# Nanobody substitutions against a bacterial STAS domain-containing protein

Target, a bacterial STAS domain-containing protein: MPEFSVTTEIRDQPRVVIVRTVGYIDDHAGEKIKKVVQALMEKGEKNFLFSFGGSPVINSTGIACLLEVCEEIGFSLQGKVAFCCLSKAIAEVFRMMGITSVYQIYDQEESALPGFSR

Starting nanobody, numbered sequentially along the chain: QVQLVESGGGLVQAGASLRLSCAASGSFGSFDDAIMGWYRQAPGKQRELVAAILASAGFTNYADSVKGRFTISRDRAKNMVYLQMNSLKPEDTAVYYCNFLDFSRSGPEESWGQGTQVTVSS

Every structure and every effect on binding described here comes from computation, not from experiment.

## I35T, I53G, F59V and N61Y

Problem: How does the starting nanobody respond to I35T, I53G, F59V and N61Y together?

Solution: Predicted affinity is far lower, and the mutant cannot be placed reliably on the target. Originally, binder Ile35 lies against target Val93, Met96 and Met97, binder Phe59 covers target Ala64 and Leu67, and binder Asn61 hydrogen-bonds to the target's Met96 backbone. Disturbing this largely hydrophobic patch may explain the loss, though no substitution is isolated.

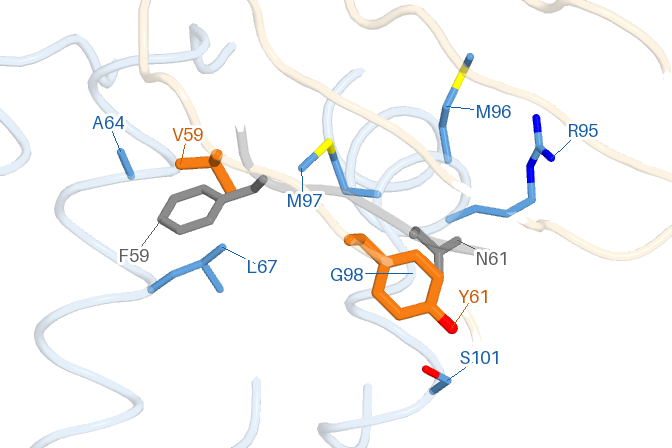
N61Y and F59V near target Ala64, Leu67, Met96 and Met97, with old side chains gray, new ones orange and target residues blue. Dashes in these pictures mark polar contacts in a single prediction; only those that persist from model to model count as bonds in the text.

## L54I

Problem: What happens when L54I exchanges a CDR2 leucine for its isomer?

Solution: The substitution is predicted to diminish binding. Both side chains meet target Ser60, Ile63 and Met97, so the contacts do not explain the difference. Isoleucine branches closer to the backbone and may fit less comfortably.

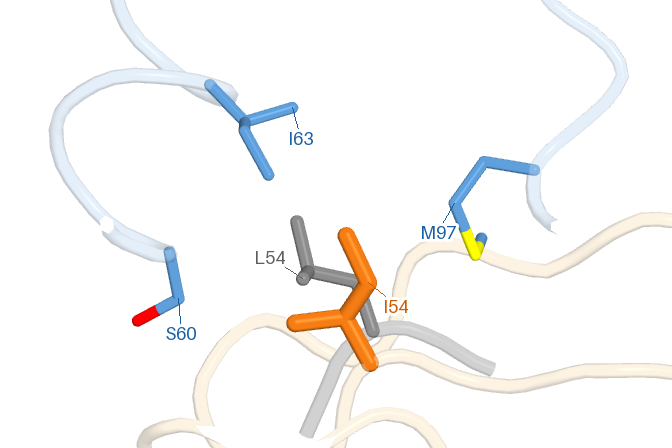
L54I beside target Ser60, Ile63 and Met97.

## L54Q, F59M, F103K and R105Y

Problem: What is the combined effect of L54Q, F59M, F103K and R105Y?

Solution: The calculation strongly disfavors the mutant and finds no dependable binding arrangement. In the incumbent, still the starting design, CDR3 Phe103 nestles among target Ile58, Asn59, Ser60, Ile63 and Val93. Putting a charge there and a polar amide at binder position 54 could be costly, since both would have to shed water.

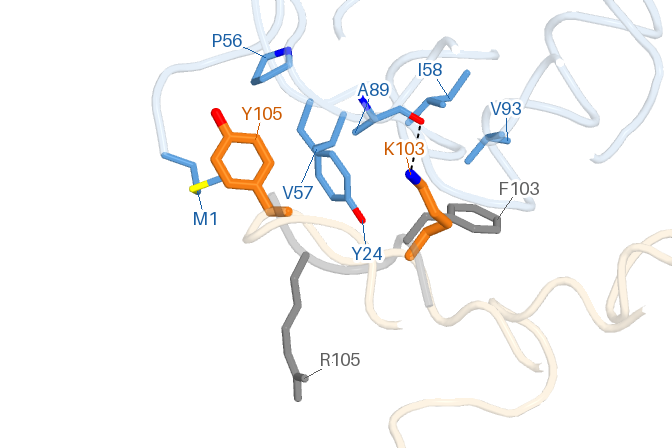
F103K and R105Y near target Tyr24, Val57, Ile58 and Val93.

## F103Y

Problem: Does adding a hydroxyl through F103Y matter?

Solution: Predicted affinity is about the same, and the incumbent stays. Binder Tyr103 keeps the ring's contacts with target Ile58, Asn59, Ile63 and Val93, and hydrogen-bonds to target Ser60. That bond may only repay the cost of taking the hydroxyl out of water.

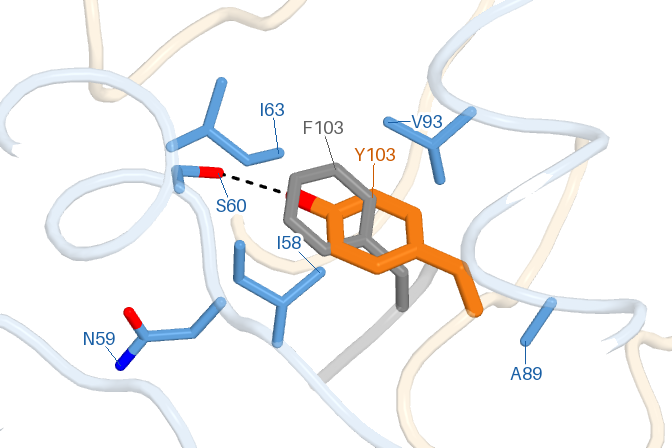
F103Y among target Ile58, Asn59, Ser60, Ile63 and Val93.

## L54V, N61S, S104I and S106W

Problem: How does a mutant with L54V, N61S, S104I and S106W fare?

Solution: It is predicted to bind far more weakly, and its position on the target is uncertain. The CDR2 substitutions shorten side chains that reach target Met97, while the CDR3 pair adds bulk where serines had little or no contact. Either could be responsible.

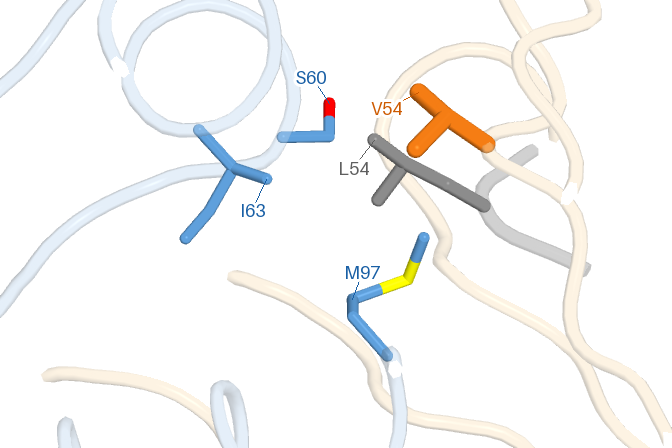
L54V beside target Ser60, Ile63 and Met97.

## S106D

Problem: What does the negative charge of S106D do in CDR3?

Solution: The calculation shows no real preference, so the serine remains. Binder Ser106 only grazes target Val57 and Ala89, and aspartate adds equally faint contact with target Pro56 and Ser87. It finds no charged partner at this edge of the interface.

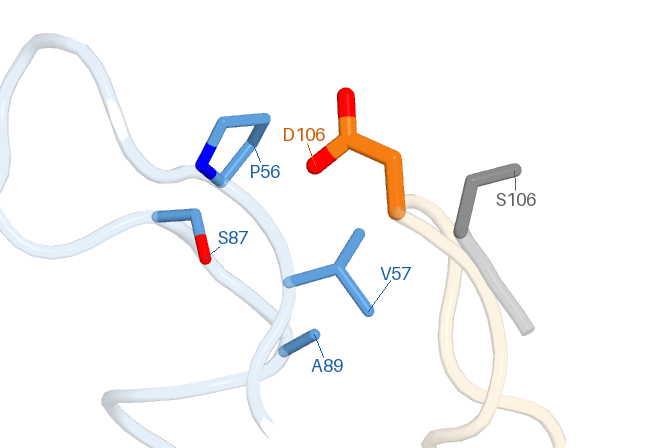
S106D near target Pro56, Val57, Ser87 and Ala89.

## F59Y

Problem: How does F59Y in CDR2 compare with the incumbent?

Solution: Predicted binding is essentially unchanged, and the substitution is not kept. Either ring rests against target Ala64 and Leu67, and the added hydroxyl gains no hydrogen bond to the target.

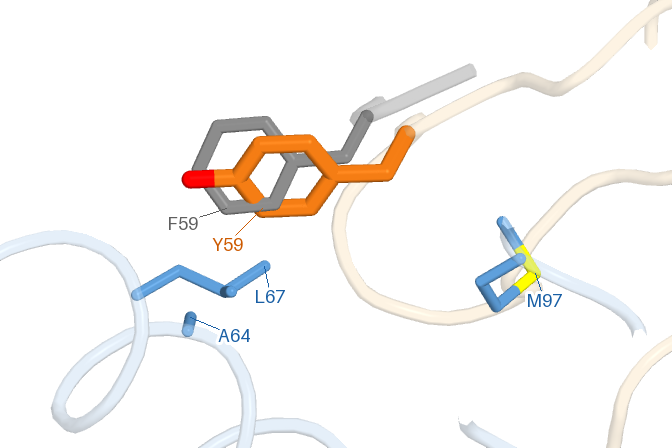
F59Y beside target Ala64 and Leu67.

## F59R

Problem: What if F59R places arginine at the same position?

Solution: This is predicted to boost binding, and the mutant becomes the incumbent. Binder Arg59 gives up target Ala64 but still lies along Leu67 and forms a salt bridge with target Glu71. Arginine seems suited to this border, offering a hydrocarbon stem to the leucine and a positive tip to the acid. Binder Ser106 also settles against target Pro56.

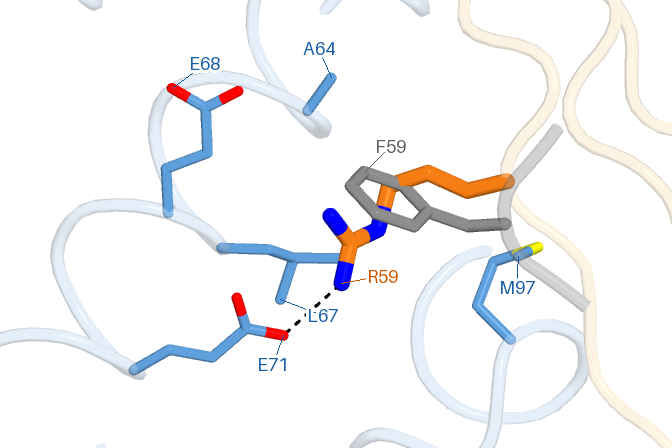
F59R with target Ala64, Leu67 and Glu71.

## F103L and S104T

Problem: With Arg59 in place, what follows from F103L and S104T?

Solution: Predicted affinity is higher, and both are carried forward. Binder Leu103 leaves target Ser60 and Ile63, keeps Ile58, Asn59 and Val93, and gains Val57 and a backbone hydrogen bond to Tyr24. Binder Thr104 only brushes the target.

In CDR1, binder Asp33 gains hydrogen bonds to target Asn59 and Ser60, and the Ala34 backbone also bonds to that serine. Binder Tyr39 and Leu101 lose contacts around target Glu92, Arg95 and Met96. The smaller leucine may let the loops reseat, but its effect is not separated from the threonine's.

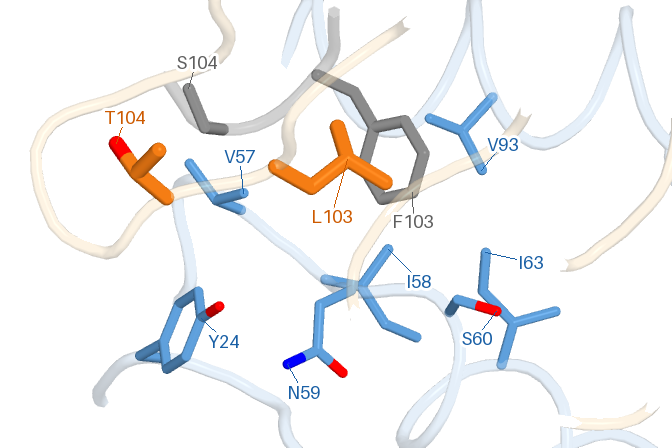
F103L and S104T near target Tyr24, Val57, Ile58, Asn59 and Val93.

## E109I and E110R

Problem: What comes of replacing adjacent CDR3 glutamates with E109I and E110R?

Solution: Predicted affinity hardly moves, and the incumbent stands. Neither glutamate holds the target steadily, nor does the new isoleucine, but binder Arg110 forms a salt bridge with target Glu92. Binder Asp33 and Ser56 lose some contact with target Asn59 and Ser60, possibly offsetting it.

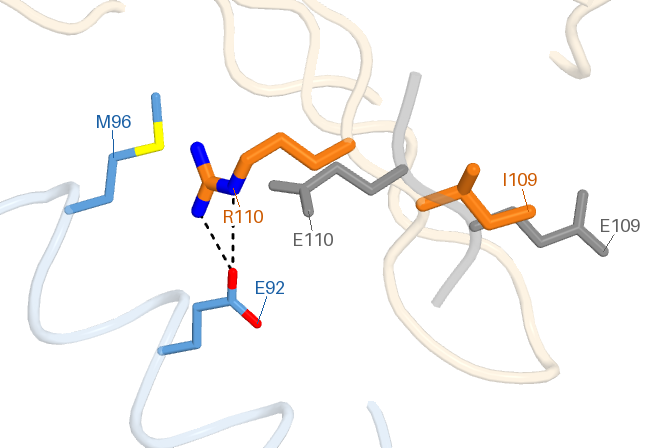
E109I and E110R near target Glu92 and Met96.

## A55S, S56K, N99G and R105N

Problem: How does the calculation treat A55S, S56K, N99G and R105N together?

Solution: It disfavors them by a wide margin. The hydrogen bonds from binder positions 55 and 56 to target Ser60 vanish, and Lys56 merely skims target Thr61. Binder Asn105 cannot keep the arginine's salt bridge to target Asp26, and Asp33 loses target Asn59. Binder Tyr39 regains target Met96, but this apparently cannot make up for the lost polar network.

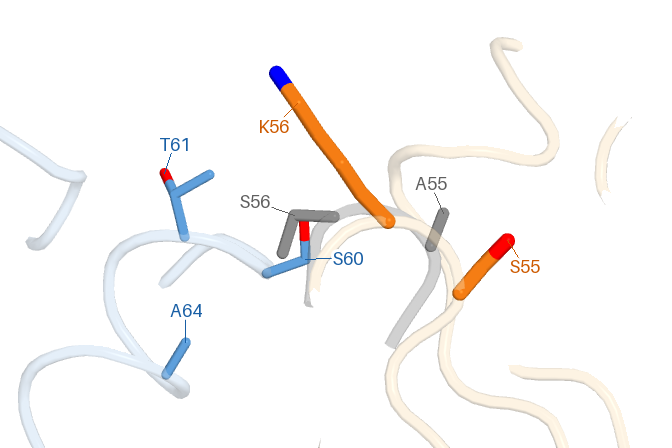
A55S and S56K near target Ser60, Thr61 and Ala64.

## M36L, A55G, R105P and E110R

Problem: What do M36L, A55G, R105P and E110R do to the incumbent?

Solution: They are predicted to boost binding, and all four enter the new incumbent. Binder Pro105 gives up the salt bridge to target Asp26 but sits against target Met1 and Tyr24, and may stiffen CDR3. Binder Arg110 again pairs with target Glu92, Gly55 preserves the backbone bond to target Ser60, and Leu36 has no steady target contact. The credit cannot be divided among them.

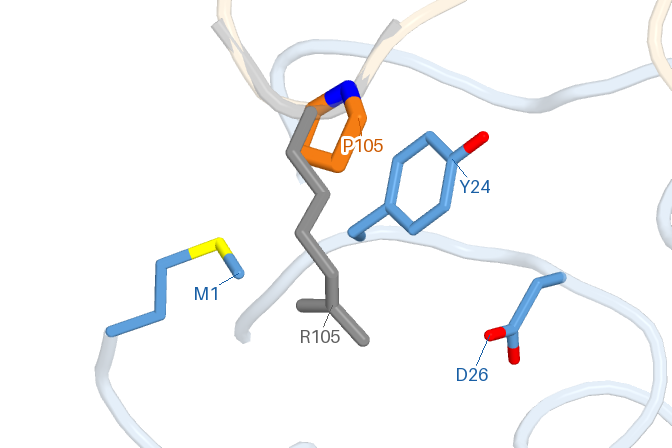
R105P with target Met1, Tyr24 and Asp26.

## D32A

Problem: What does trimming a CDR1 side chain with D32A change?

Solution: Predicted binding stays about level, so Asp32 is retained. This binder position hydrogen-bonds to target Ser60 through its backbone, which alanine does too. The carboxylate therefore appears dispensable.

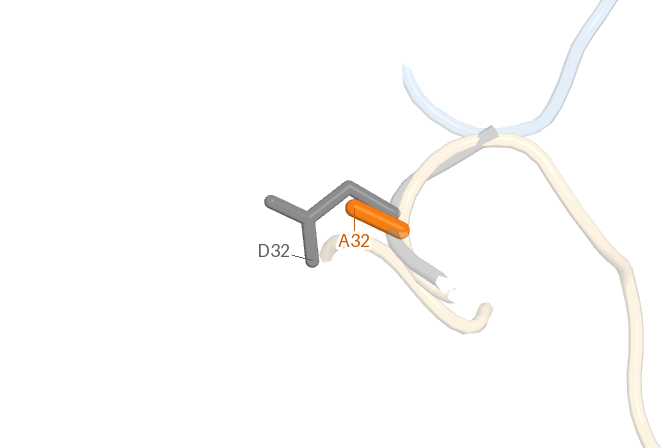
D32A, with no target residue close enough to be drawn.

## D32G, I35L, L103Y and G107L

Problem: Where do D32G, I35L, L103Y and G107L leave the design?

Solution: Predicted affinity is much lower. Binder Gly32 loses the bond to target Ser60, and Leu35 holds only Met97 where isoleucine also reached Ile63, Val93 and Met96. Binder Tyr103 meets target Val57 and Ala89 but lets go of Tyr24, Ile58, Asn59 and Val93. Tyrosine was tolerated here earlier, so the cause may lie in the accompanying substitutions or the reseated loops.

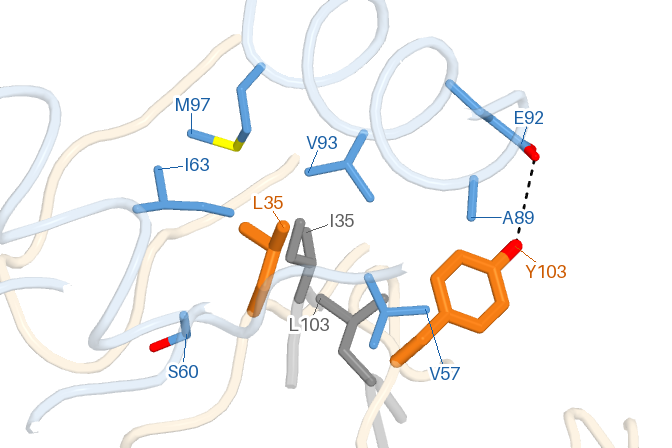
L103Y and I35L near target Val57, Ile63, Ala89, Val93 and Met97.

## D33R and L54T

Problem: What is the result of pairing D33R with L54T?

Solution: The pair is predicted to diminish binding sharply. Binder Arg33 loses the aspartate's bonds to target Asn59 and Ser60. Binder Thr54 leaves the leucine's site at target Ser60, Ile63, Ala64 and Met97 and hydrogen-bonds to Glu71 instead. Binder Ile35 and Ala52 also release target Met96, suggesting that the whole nanobody has shifted.

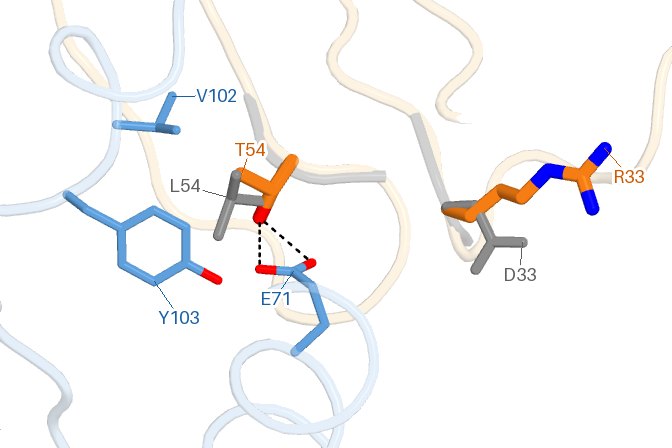
L54T and D33R, with the old binder laid onto the new pose, near target Glu71, Val102 and Tyr103.

## P105F

Problem: How does an aromatic ring, introduced by P105F, compare with proline?

Solution: The calculation disfavors it. Binder Phe105 still contacts target Met1 and Tyr24, but binder Leu103 loses target Val57, Asp33 loses its backbone bond to target Ser60, and Asn61 loses some contact with target Met96. Proline may matter more for shaping the loop than for covering surface.

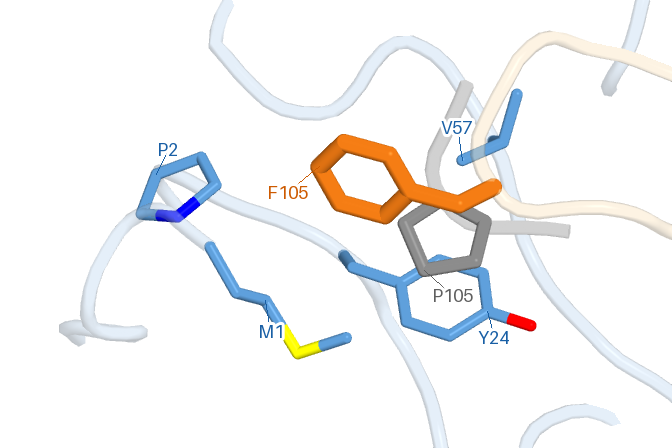
P105F near target Met1, Pro2, Tyr24 and Val57.

## D32H, T104F, P105Q and G107L

Problem: What effect do D32H, T104F, P105Q and G107L have?

Solution: Predicted affinity falls steeply. Binder His32 trades the backbone bond to target Ser60 for contact with Thr61. In CDR3, Gln105 loses target Met1 and Tyr24, Leu103 loses target Ile58, and the bulkier Phe104 and Leu107 gain nothing. Replacing both a proline and a glycine may distort the loop.

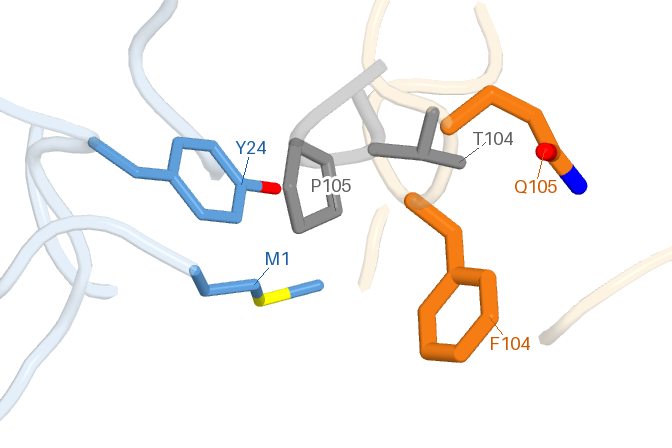
T104F and P105Q near target Met1 and Tyr24.

## D33G and L54I

Problem: How does the incumbent respond to D33G with L54I?

Solution: The mutant is predicted to bind less well. Binder Gly33 still bonds to target Ser60 through its backbone but has no side chain for target Asn59. Binder Ile54 misses target Ala64, and nearby Ser56 loses its hydrogen bonds to target Ser60. L54I was disfavored alone earlier, so the glycine need not be the cause.

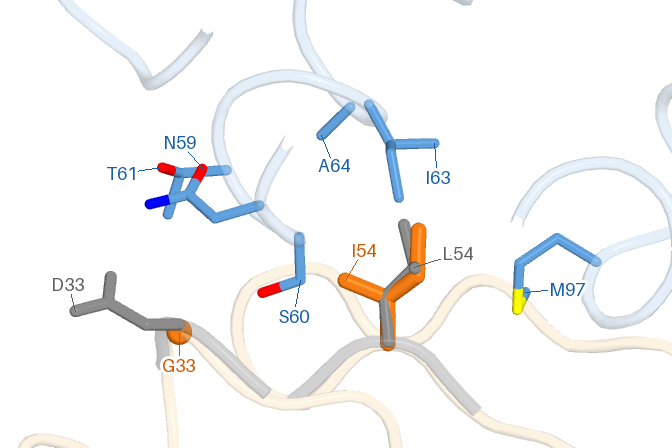
L54I and D33G near target Asn59, Ser60, Ile63, Ala64 and Met97.

## What the target wants from a binder

The best design carries M36L, A55G, F59R, F103L, S104T, R105P and E110R. Its modelled interface is confident, and its predicted affinity is far higher than the starting nanobody's.

Final sequence: QVQLVESGGGLVQAGASLRLSCAASGSFGSFDDAILGWYRQAPGKQRELVAAILGSAGRTNYADSVKGRFTISRDRAKNMVYLQMNSLKPEDTAVYYCNFLDLTPSGPERSWGQGTQVTVSS

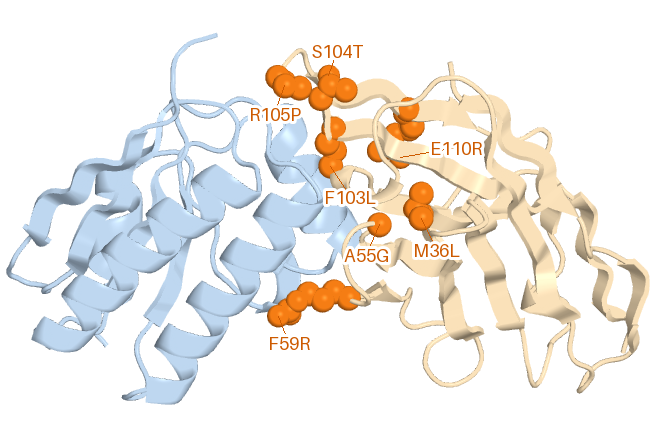
The final complex, with the target pale blue, the binder pale orange and side chains that differ from the start as orange spheres.

The predictions favor hydrophobic cover for target Ile63, Val93, Met96 and Met97, supplied chiefly by binder Ile35 and Leu54, with Leu49 and Ala52 alongside and Asn61 bonding to the Met96 backbone. Binder Leu103 extends that cover to target Val57 and Ile58, and proline is preferred to phenylalanine at binder position 105, beside target Met1 and Tyr24.

They also favor hydrogen bonds around target Asn59 and Ser60, made by the binder backbone at positions 32 to 34, 55 and 56 and by the short polar side chains of Asp33 and Ser56. At the rim, binder Arg59 is favored opposite target Glu71. Binder Arg110 pairs with target Glu92, though its own benefit is not established.

The calculations argue against isoleucine at binder position 54 and, less specifically, against combinations that make the hydrophobic contacts polar, put long charged side chains near target Ser60, or crowd CDR3 with bulky residues.